Substitutions in a minibinder against ornithine cyclodeaminase

The target is ornithine cyclodeaminase from Cronobacter sakazakii.

Target sequence: AGVRTAAVSALALRHAAPREVKRVLLLGAGVQARAHLEMLRAHFPALSCLGLWNRTPARMESMPVAALPFPCEVYGDLREAQKQPWDAVITCTGAQKPFLGPEWCQPGRLIMQIGYHEVSFAAIKRATQVVVDAWGEFRHTSAKSLFQMYRAGEFADDGWSADLKALLTGAWRAAPDDCVYFSSFGLNVFDIALAARVLQRATQENVGTALPLFGVA

Starting binder sequence: SSSREKIREFMEEVKEAIETKSEEDVTEEIKEIIANFLREEAESDEPMDKKDALLVAQAIIALLVLLDGDEVDKDALMRVVEGFMEEFAAS

Modelled complex:
């Protein structure tokens, strides 16, 4: 699960960011945060700065910060982290109440919500562009911020600016002064379809294993 | 052959499909190439290195996203393959 989600995030960092991504703030210290750190280490070695923060500071000891190819600073106070000129902010926490307000929306910034409900409705309303990996059936059931906003009647079915396909085809690109909010829902439709095809082929050979690359169990 | 050699061969198969198949045929050909690669990886005794797995996952996700629907954008597909090949060779 972590590898698949981090792969989507890497595509979003490459294609949805308003400006070149040099300074990244990563929030969280769980499985998703560690997967994203490894993605940044492996595929974004030219970062000028990585910031880290977690609500429970002791859990930051689990983050694999040794031998990073870029400078890394661990923040004890989110308010101090907020003051810095991040090109991208990636939220990988378990928060069920938003703690990122509209002040986090700055020109040229990508806000990538990976967790459940980290970004306030006010922050999403301030974003100049709203990007999703896919807009689909999960809008009715997901606990994530954008879907809660949708069900509250504060976000319309046509309110999103681009999906992952539009990013990859070049049909949409952020302007340099945009504040882009990216909501990752997980590509469950693709995972399910791919898993079904693999299972159909594998049943001829009596192999029913999940593919670890996609996190399908 | 090695895990990295299998990955390179996989992406070269995708590249060839993009170059040689009609727009009507390329979607199913690439999907079959992906399915075969994933089945072989599931049957392998050695898991892929995590850095390589992440890069392969990015490529496969991008390819599947681009292949979803009725329209085929071969230029976008090729950009995914070429971007993968460049980064993979450098790692």
């Amino acid at each position: 699960a972590g590898v698949r989600t981090a792969a989507v995030s890497a595509l979003a960092l490459r294609h949805a960011a308003p400006r070149e991504v040099k300074r990244v703030l990563l929030l969280g210290a769980g499985v998703q945060a560690r997967a994203h750190l490894e993605m940044l280490r492996a595929h974004f070695p030219a970062l000028s700065c990585l910031g880290l923060w977690n609500r429970t500071p002791a859990r930051m000891e689990s983050m694999p910060v040794a031998a990073l190819p870029f400078p890394c600073e661990v923040y004890g106070d989110l308010r101090e982290a907020q003051k810095q000129p991040w090109d991208a902010v990636i939220t990988c926490t378990g928060a069920q109440k938003p703690f990122l307000g509209p002040e986090w929306c700055q020109p040229g910034r990508l806000i990538m919500q990976i967790g459940y409900h980290e970004v306030s409705f006010a922050a999403i309303k301030r974003a100049t562009q709203v990007v999703v990996d896919a807009w689909g059936e999960f809008r009715h059931t997901s606990a994530k911020s954008l879907f809660q906003m949708y069900r509250a009647g504060e976000f319309a079915d046509d309110g999103w600016s681009a999906d992952l396909k539009a990013l990859l085809t070049g049909a949409w690109r952020a302007a340099p002064d945009d504040c882009v909010y990216f909501s990752s829902f997980g590509l469950n439709v693709f995972d399910i379809a791919l898993a079904a095809r693999v299972l159909q082929r594998a049943t001829q050979e009596n192999v029913g294993t999940a593919l670890p690359l996609f996190g399908v169990a | 052959s090695s895990s990295r050699e299998k990955i390179r061969e996989f992406m070269e198969e995708v590249k060839e499909a993009i170059e040689t198949k009609s727009e009507e045929d390329v979607t199913e050909e690439i999907k079959e190439i992906i399915a075969n690669f994933l089945r072989e990886e599931a049957e392998s005794d050695e898991p892929m290195d995590k850095k390589d797995a992440l890069l392969v996952a990015q490529a496969i996700i991008a390819l599947l996203v681009l292949l979803d629907g009725d329209e085929v954008d071969k230029d976008a597909l090729m950009r995914v393959v070429e971007g993968f090949m460049e980064e993979f060779a450098a790692s």

All structures and binding outcomes here are computational estimates, and none has been measured.

The first mutant combines E28F in the binder's second helix with L54V, I61V and V65I in its third. E28 has no steady partner, while L54 rests on the target's A6, A7, M39 and H43, I61 on L11, and V65 on L164, K165 and L168. These substitutions yield a looser predicted binder than the starting design. No reliable pose emerges; shortening two packed side chains may leave gaps.

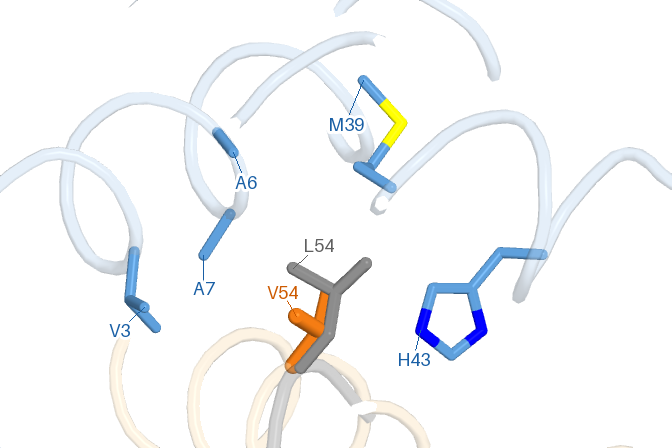
L54V beside target A6, A7, M39 and H43, with the old side chain gray, the new one orange and target residues blue. The close-ups each come from a single predicted structure, whose polar contacts are dashed; the text follows the consensus of the predictions, so the two can differ.

The next mutant carries A57G and L66F in the third helix, where A57 grazes the target's V3, A7 and L213 and L66 lies against L168. Owing to the pair, the complex is predicted to weaken. Its arrangement is uncertain, but glycine may loosen the helix, or phenylalanine may fit poorly.

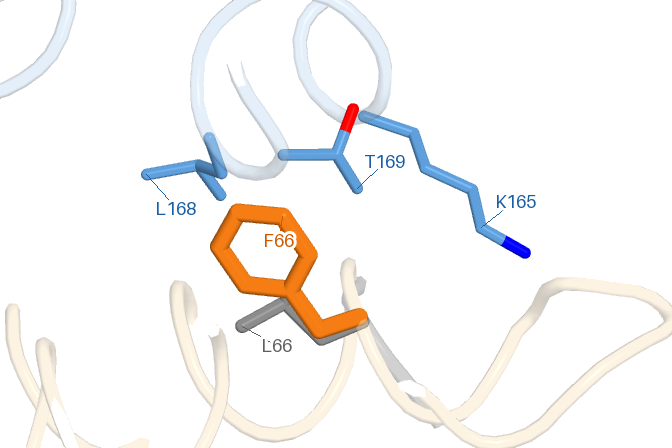
L66F, laid onto the earlier pose, near target K165, L168 and T169.

I61M and L64W alter the same helix, where I61 meets the target's L11 and L64 has no lasting contact. They leave the binder's modelled hold looser than that of the running best. Without a dependable pose, crowding by tryptophan and loss of isoleucine's branched shape are only possible explanations.

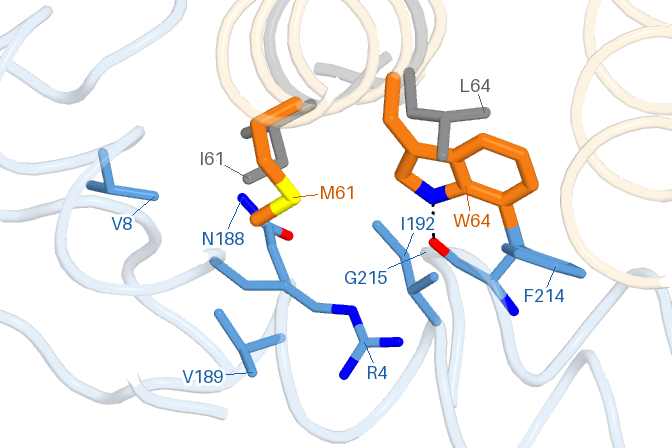
I61M and L64W with target R4, V8, V189 and I192.

Q58M accompanies L64Q in another third-helix mutant. Q58 lies on the target's A7 and A10 and hydrogen-bonds to R14; L64 is unengaged. Following these substitutions, predicted binding is greatly enhanced, and the mutant becomes the running best. M58 packs against target A7, A10, L11 and R14, and Q64 hydrogen-bonds to D191. The binder shifts, bringing its E41 and S44 to target R201. Methionine plausibly suits the largely nonpolar patch, though the two effects cannot be separated.

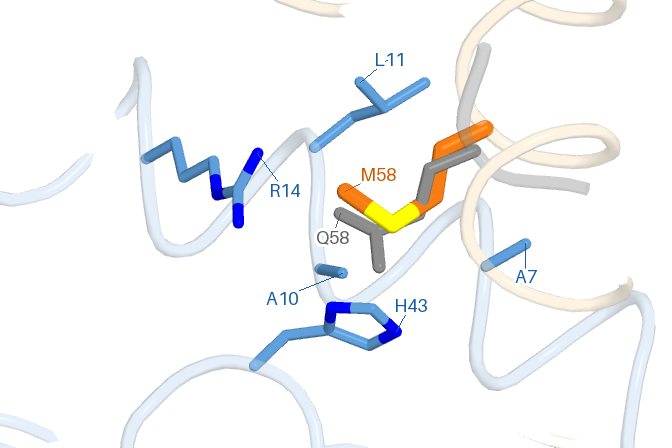
Q58M among target A7, A10, L11, R14 and H43.

M48Y changes a binder loop residue that brushes the target's V198 and A202, and I61D replaces the isoleucine on L11. This mutant is predicted to underperform the running best by far. No credible pose is found, and burying aspartate against a hydrophobic surface is a likely cost.

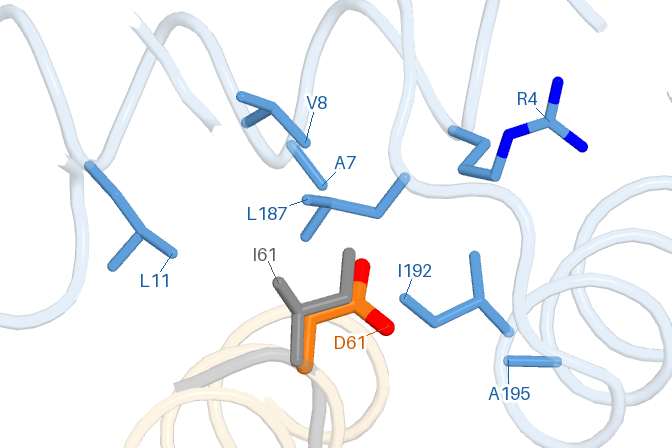
I61D, laid onto the earlier pose, near target R4, A7, V8 and L11.

M48Y recurs with E41F, L55E and A76T. In the second helix, E41 touches the target's V198 and forms a salt bridge with R201; L55 in the third meets H43, and A76 in the fourth meets T169. The set yields a looser predicted binder. F41 trades the salt bridge for packing on target R197, V198 and R201, E55 pairs with R14, T76 stays on T169 and Y48 remains peripheral. The binder's L66 leaves target L168. The new contacts apparently do not repay the losses.

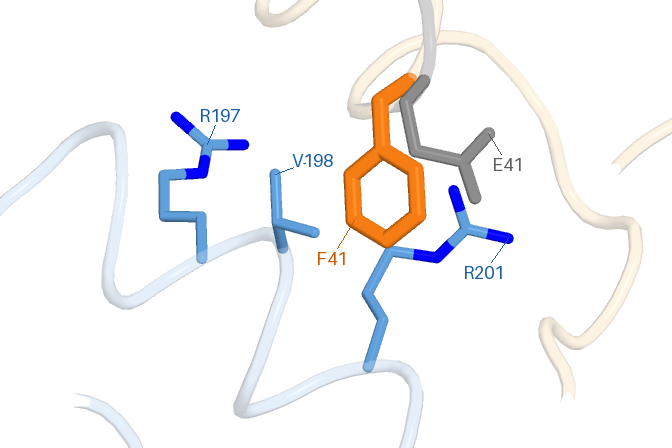
E41F beside target R197, V198 and R201.

K51R and A76L enlarge a third-helix residue on the target's A42 and H43 and the fourth-helix residue on T169. Owing to them, the modelled complex weakens sharply. R51 hydrogen-bonds to target A42 and H43, and L76 still meets T169, but the binder's R79 loses its hydrogen bond to the T169 backbone. Leucine may wedge this edge apart.

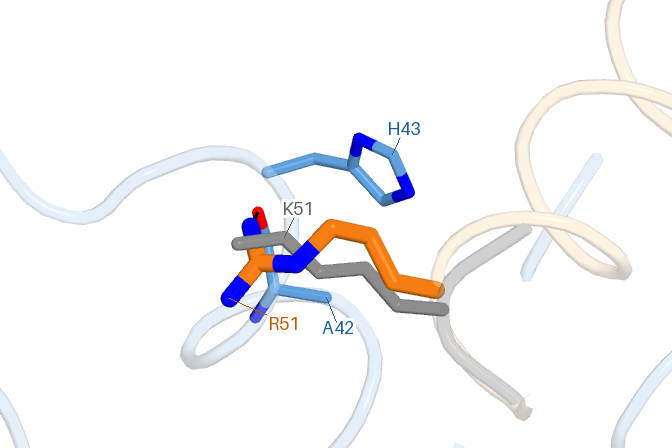
K51R beside target A42 and H43.

K50T, K51H, L54F and Q64E all fall in the third helix. K50 touches the target's T203, K51 meets A42 and H43, L54 covers A7, M39 and H43, and Q64 bonds to D191. Together they leave the predicted hold tighter, making a new running best. F54 spreads over target V3, A6, E38, M39 and H43, while H51 keeps lysine's partners and adds a backbone hydrogen bond to H43. T50 and E64 have no steady partners, but binder M58 and I61 gain target H43 and A7, respectively. Broader aromatic packing is a plausible, though unisolated, cause.

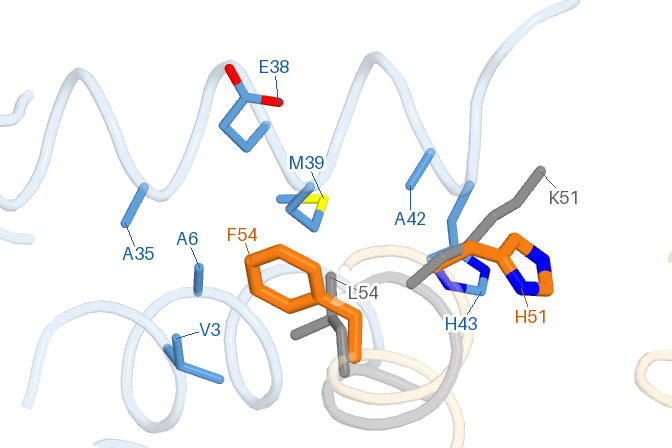
L54F and K51H with target V3, A6, E38, M39, A42 and H43.

E41Y, L55N, D68W and R79Y are tried together. Binder E41 and the loop residue D68 use their backbones to hydrogen-bond to target R201 and K165, R79 bonds to the T169 backbone, and L55 rests on H43. Following the substitutions, computed binding is greatly reduced. N55 stays on target H43, but the new aromatic residues only skim the surface, probably too little to replace the lost hydrogen bonds.

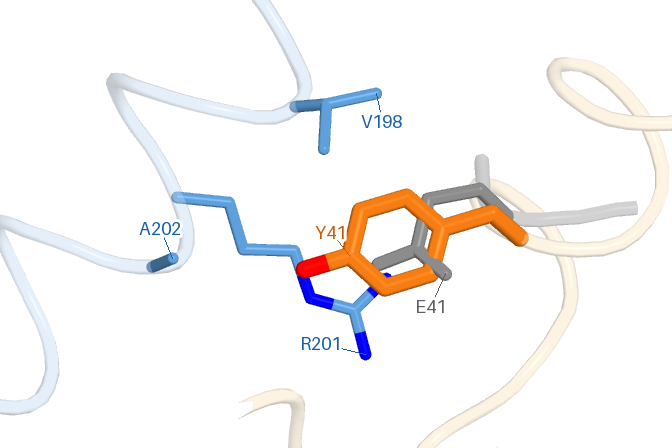
E41Y near target V198, R201 and A202.

L38D, V65E, L66W and R79T span three binder helices. L38 lies on the target's L194 and V198, V65 on L164, K165 and L168, and L66 on L168, while R79 bonds to T169. This mutant is expected to fall far short of the running best. Its pose is unresolved, but carboxylates are unlikely to suit these leucine-rich surfaces.

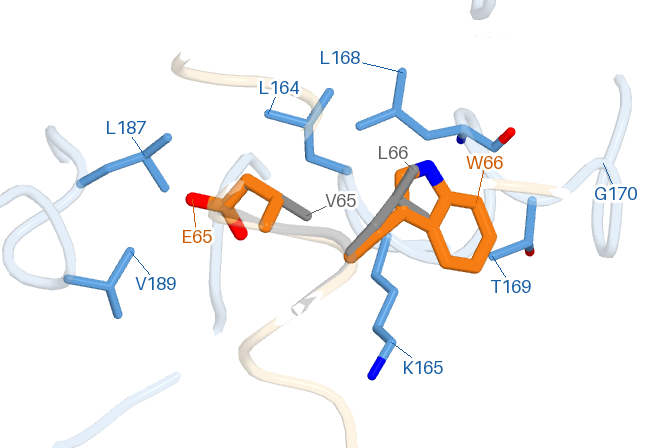
V65E and L66W, laid onto the earlier pose, near target L164, K165, L168 and T169.

K31L replaces a second-helix lysine with no steady partner, and V65T the valine on the target's L164, K165 and L168. The pair yields a looser predicted binder. T65 keeps those neighbors and L31 grazes target R197, but the binder shifts and its A42 and S44 lose backbone bonds to R201. Threonine resembles valine in shape, so its hydroxyl may be the liability.

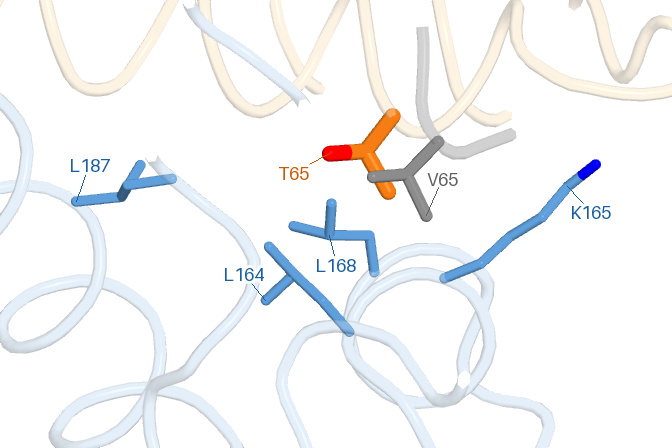
V65T among target L164, K165, L168 and L187.

H51D and L66N change the third-helix residues on the target's A42 and H43 and on L168. Owing to them, the complex is predicted to weaken markedly. No trustworthy pose results. Aspartate may be repelled by nearby target E38, and asparagine offers L168 little nonpolar surface.

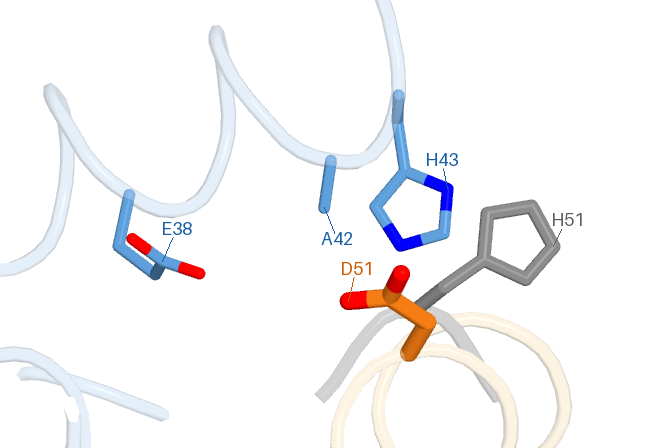
H51D near target E38, A42 and H43.

E41S and A42E alter second-helix neighbors whose backbones both hydrogen-bond to the target's R201. They leave the predicted hold about as it was, and the running best is retained. S41 disengages, while E42 keeps its backbone bond and adds a salt bridge to target R197. Gain and loss may cancel.

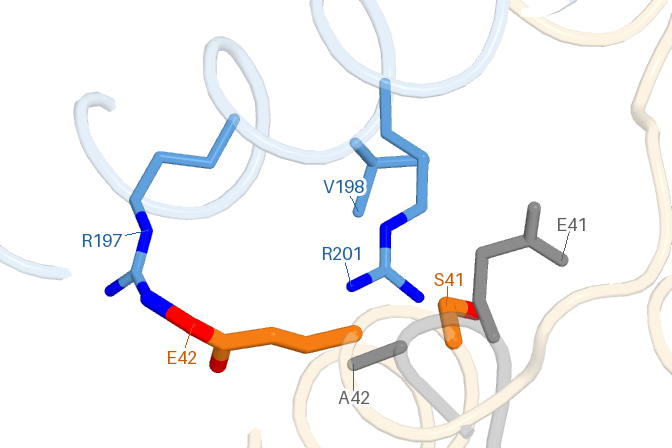
A42E and E41S near target R197, V198 and R201.

K31L returns, now with A53K in the third helix. K31 is unengaged, and A53 brushes the target's A202. Following this pair, predicted binding is enhanced, and the mutant becomes the running best. L31 only grazes target F190 and L194, and K53 grazes V3. The binder shifts, however, so that its I61 packs on target R4 and its E64 forms a salt bridge with that arginine, while contacts with L194 and R201 are lost. The benefit seems indirect. Because K31L appears in both, this mutant also casts more suspicion on V65T in the earlier one.

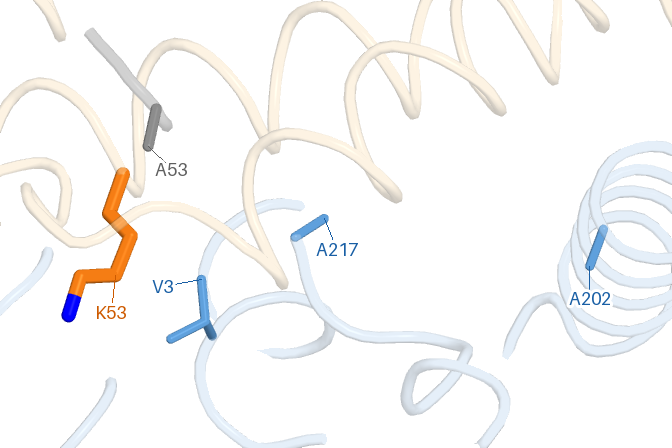
A53K near target V3, A202 and A217.

A42M changes a second-helix residue that is now unengaged, and A62Y a third-helix alanine on the target's L168. This mutant is predicted to underperform the running best. M42 finds no partner. Y62 packs on target L11 and L168 and bonds to the L168 backbone, but the binder moves and its F54 leaves target H43. The larger ring may disturb packing further along the helix.

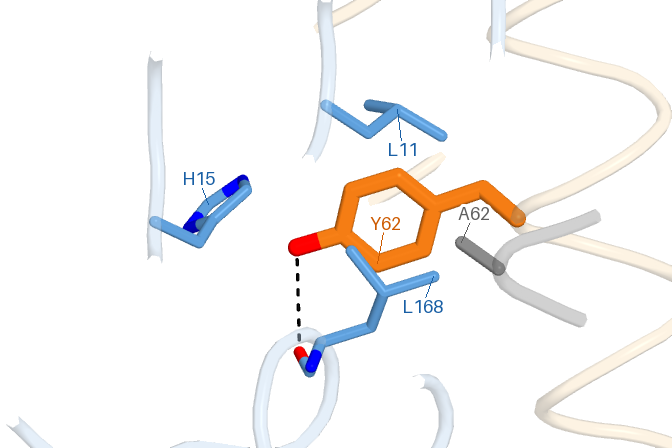
A62Y beside target L11, H15 and L168.

L55T, A57L, E64Y and V65D remodel the third helix. L55 meets the target's H43, A57 skims V3 and A7, E64 pairs with R4 and touches F190, and V65 sits on L164, K165 and L168. They yield a much looser predicted binder. T55 hydrogen-bonds to target H43, L57 packs widely and Y64 lies on F190 and L194. Yet the R4 salt bridge is gone and D65 puts a charge between target leucines, costs that probably outweigh the added contact.

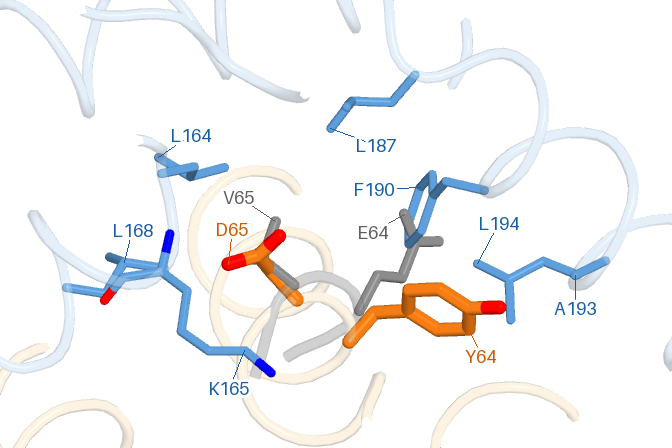
V65D and E64Y with target L164, K165, L168, F190 and L194.

E28I and L31I in the second helix join F84W and E87F in the fourth. E28 and E87 form salt bridges with the target's R197 and R14, respectively; L31 grazes F190 and L194, and F84 grazes L11 and R14. Owing to these substitutions, the modelled complex weakens greatly. In a shifted pose, I28 meets target R201, I31 meets L194 and V198, and F87 meets H43, while W84 hardly engages. Losing the salt bridges is a likely cause.

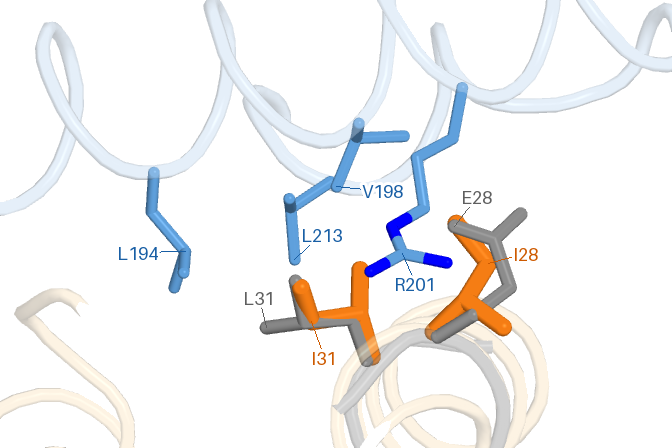
L31I and E28I near target L194, V198 and R201, with the old binder laid onto the new pose.

The best design overall carries K31L, K50T, K51H, A53K, L54F, Q58M and L64E relative to the start. It has a confidently modelled interface and is predicted to bind far better than the starting binder.

Final binder sequence: SSSREKIREFMEEVKEAIETKSEEDVTEEILEIIANFLREEAESDEPMDTHDKFLVAMAIIALEVLLDGDEVDKDALMRVVEGFMEEFAAS

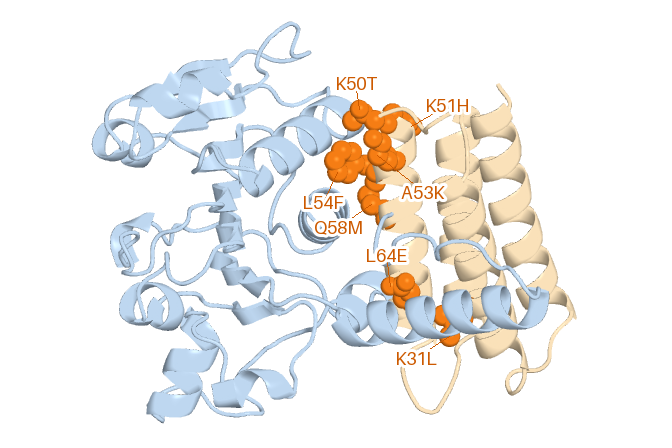
The whole final complex, with the target pale blue, the binder pale orange and side chains that differ from the start as orange spheres.

The predictions favor a binder whose third helix lays a largely nonpolar face on this target, although every preference is inferred from combined substitutions. That face has histidine at 51 against target A42 and H43, phenylalanine at 54 over V3, A6 and M39, and methionine at 58 over A7, A10 and L11. It continues with isoleucine at 61 on target V8 and L11, a small residue at 62 against L168, and valine at 65 between L164 and L168. Around it, binder glutamates at 28, 32, 64 and 87 pair with target R197, R201, R4 and R14, respectively, and the backbone at 68 bonds to K165.

The predictions disfavor charged or polar side chains at binder positions 61 and 65, replacement of L66, extra bulk at 62 or 76, and exchanging peripheral salt bridges or hydrogen bonds for hydrophobic bulk. Added contacts appear to help little when they disturb the packing of the third helix.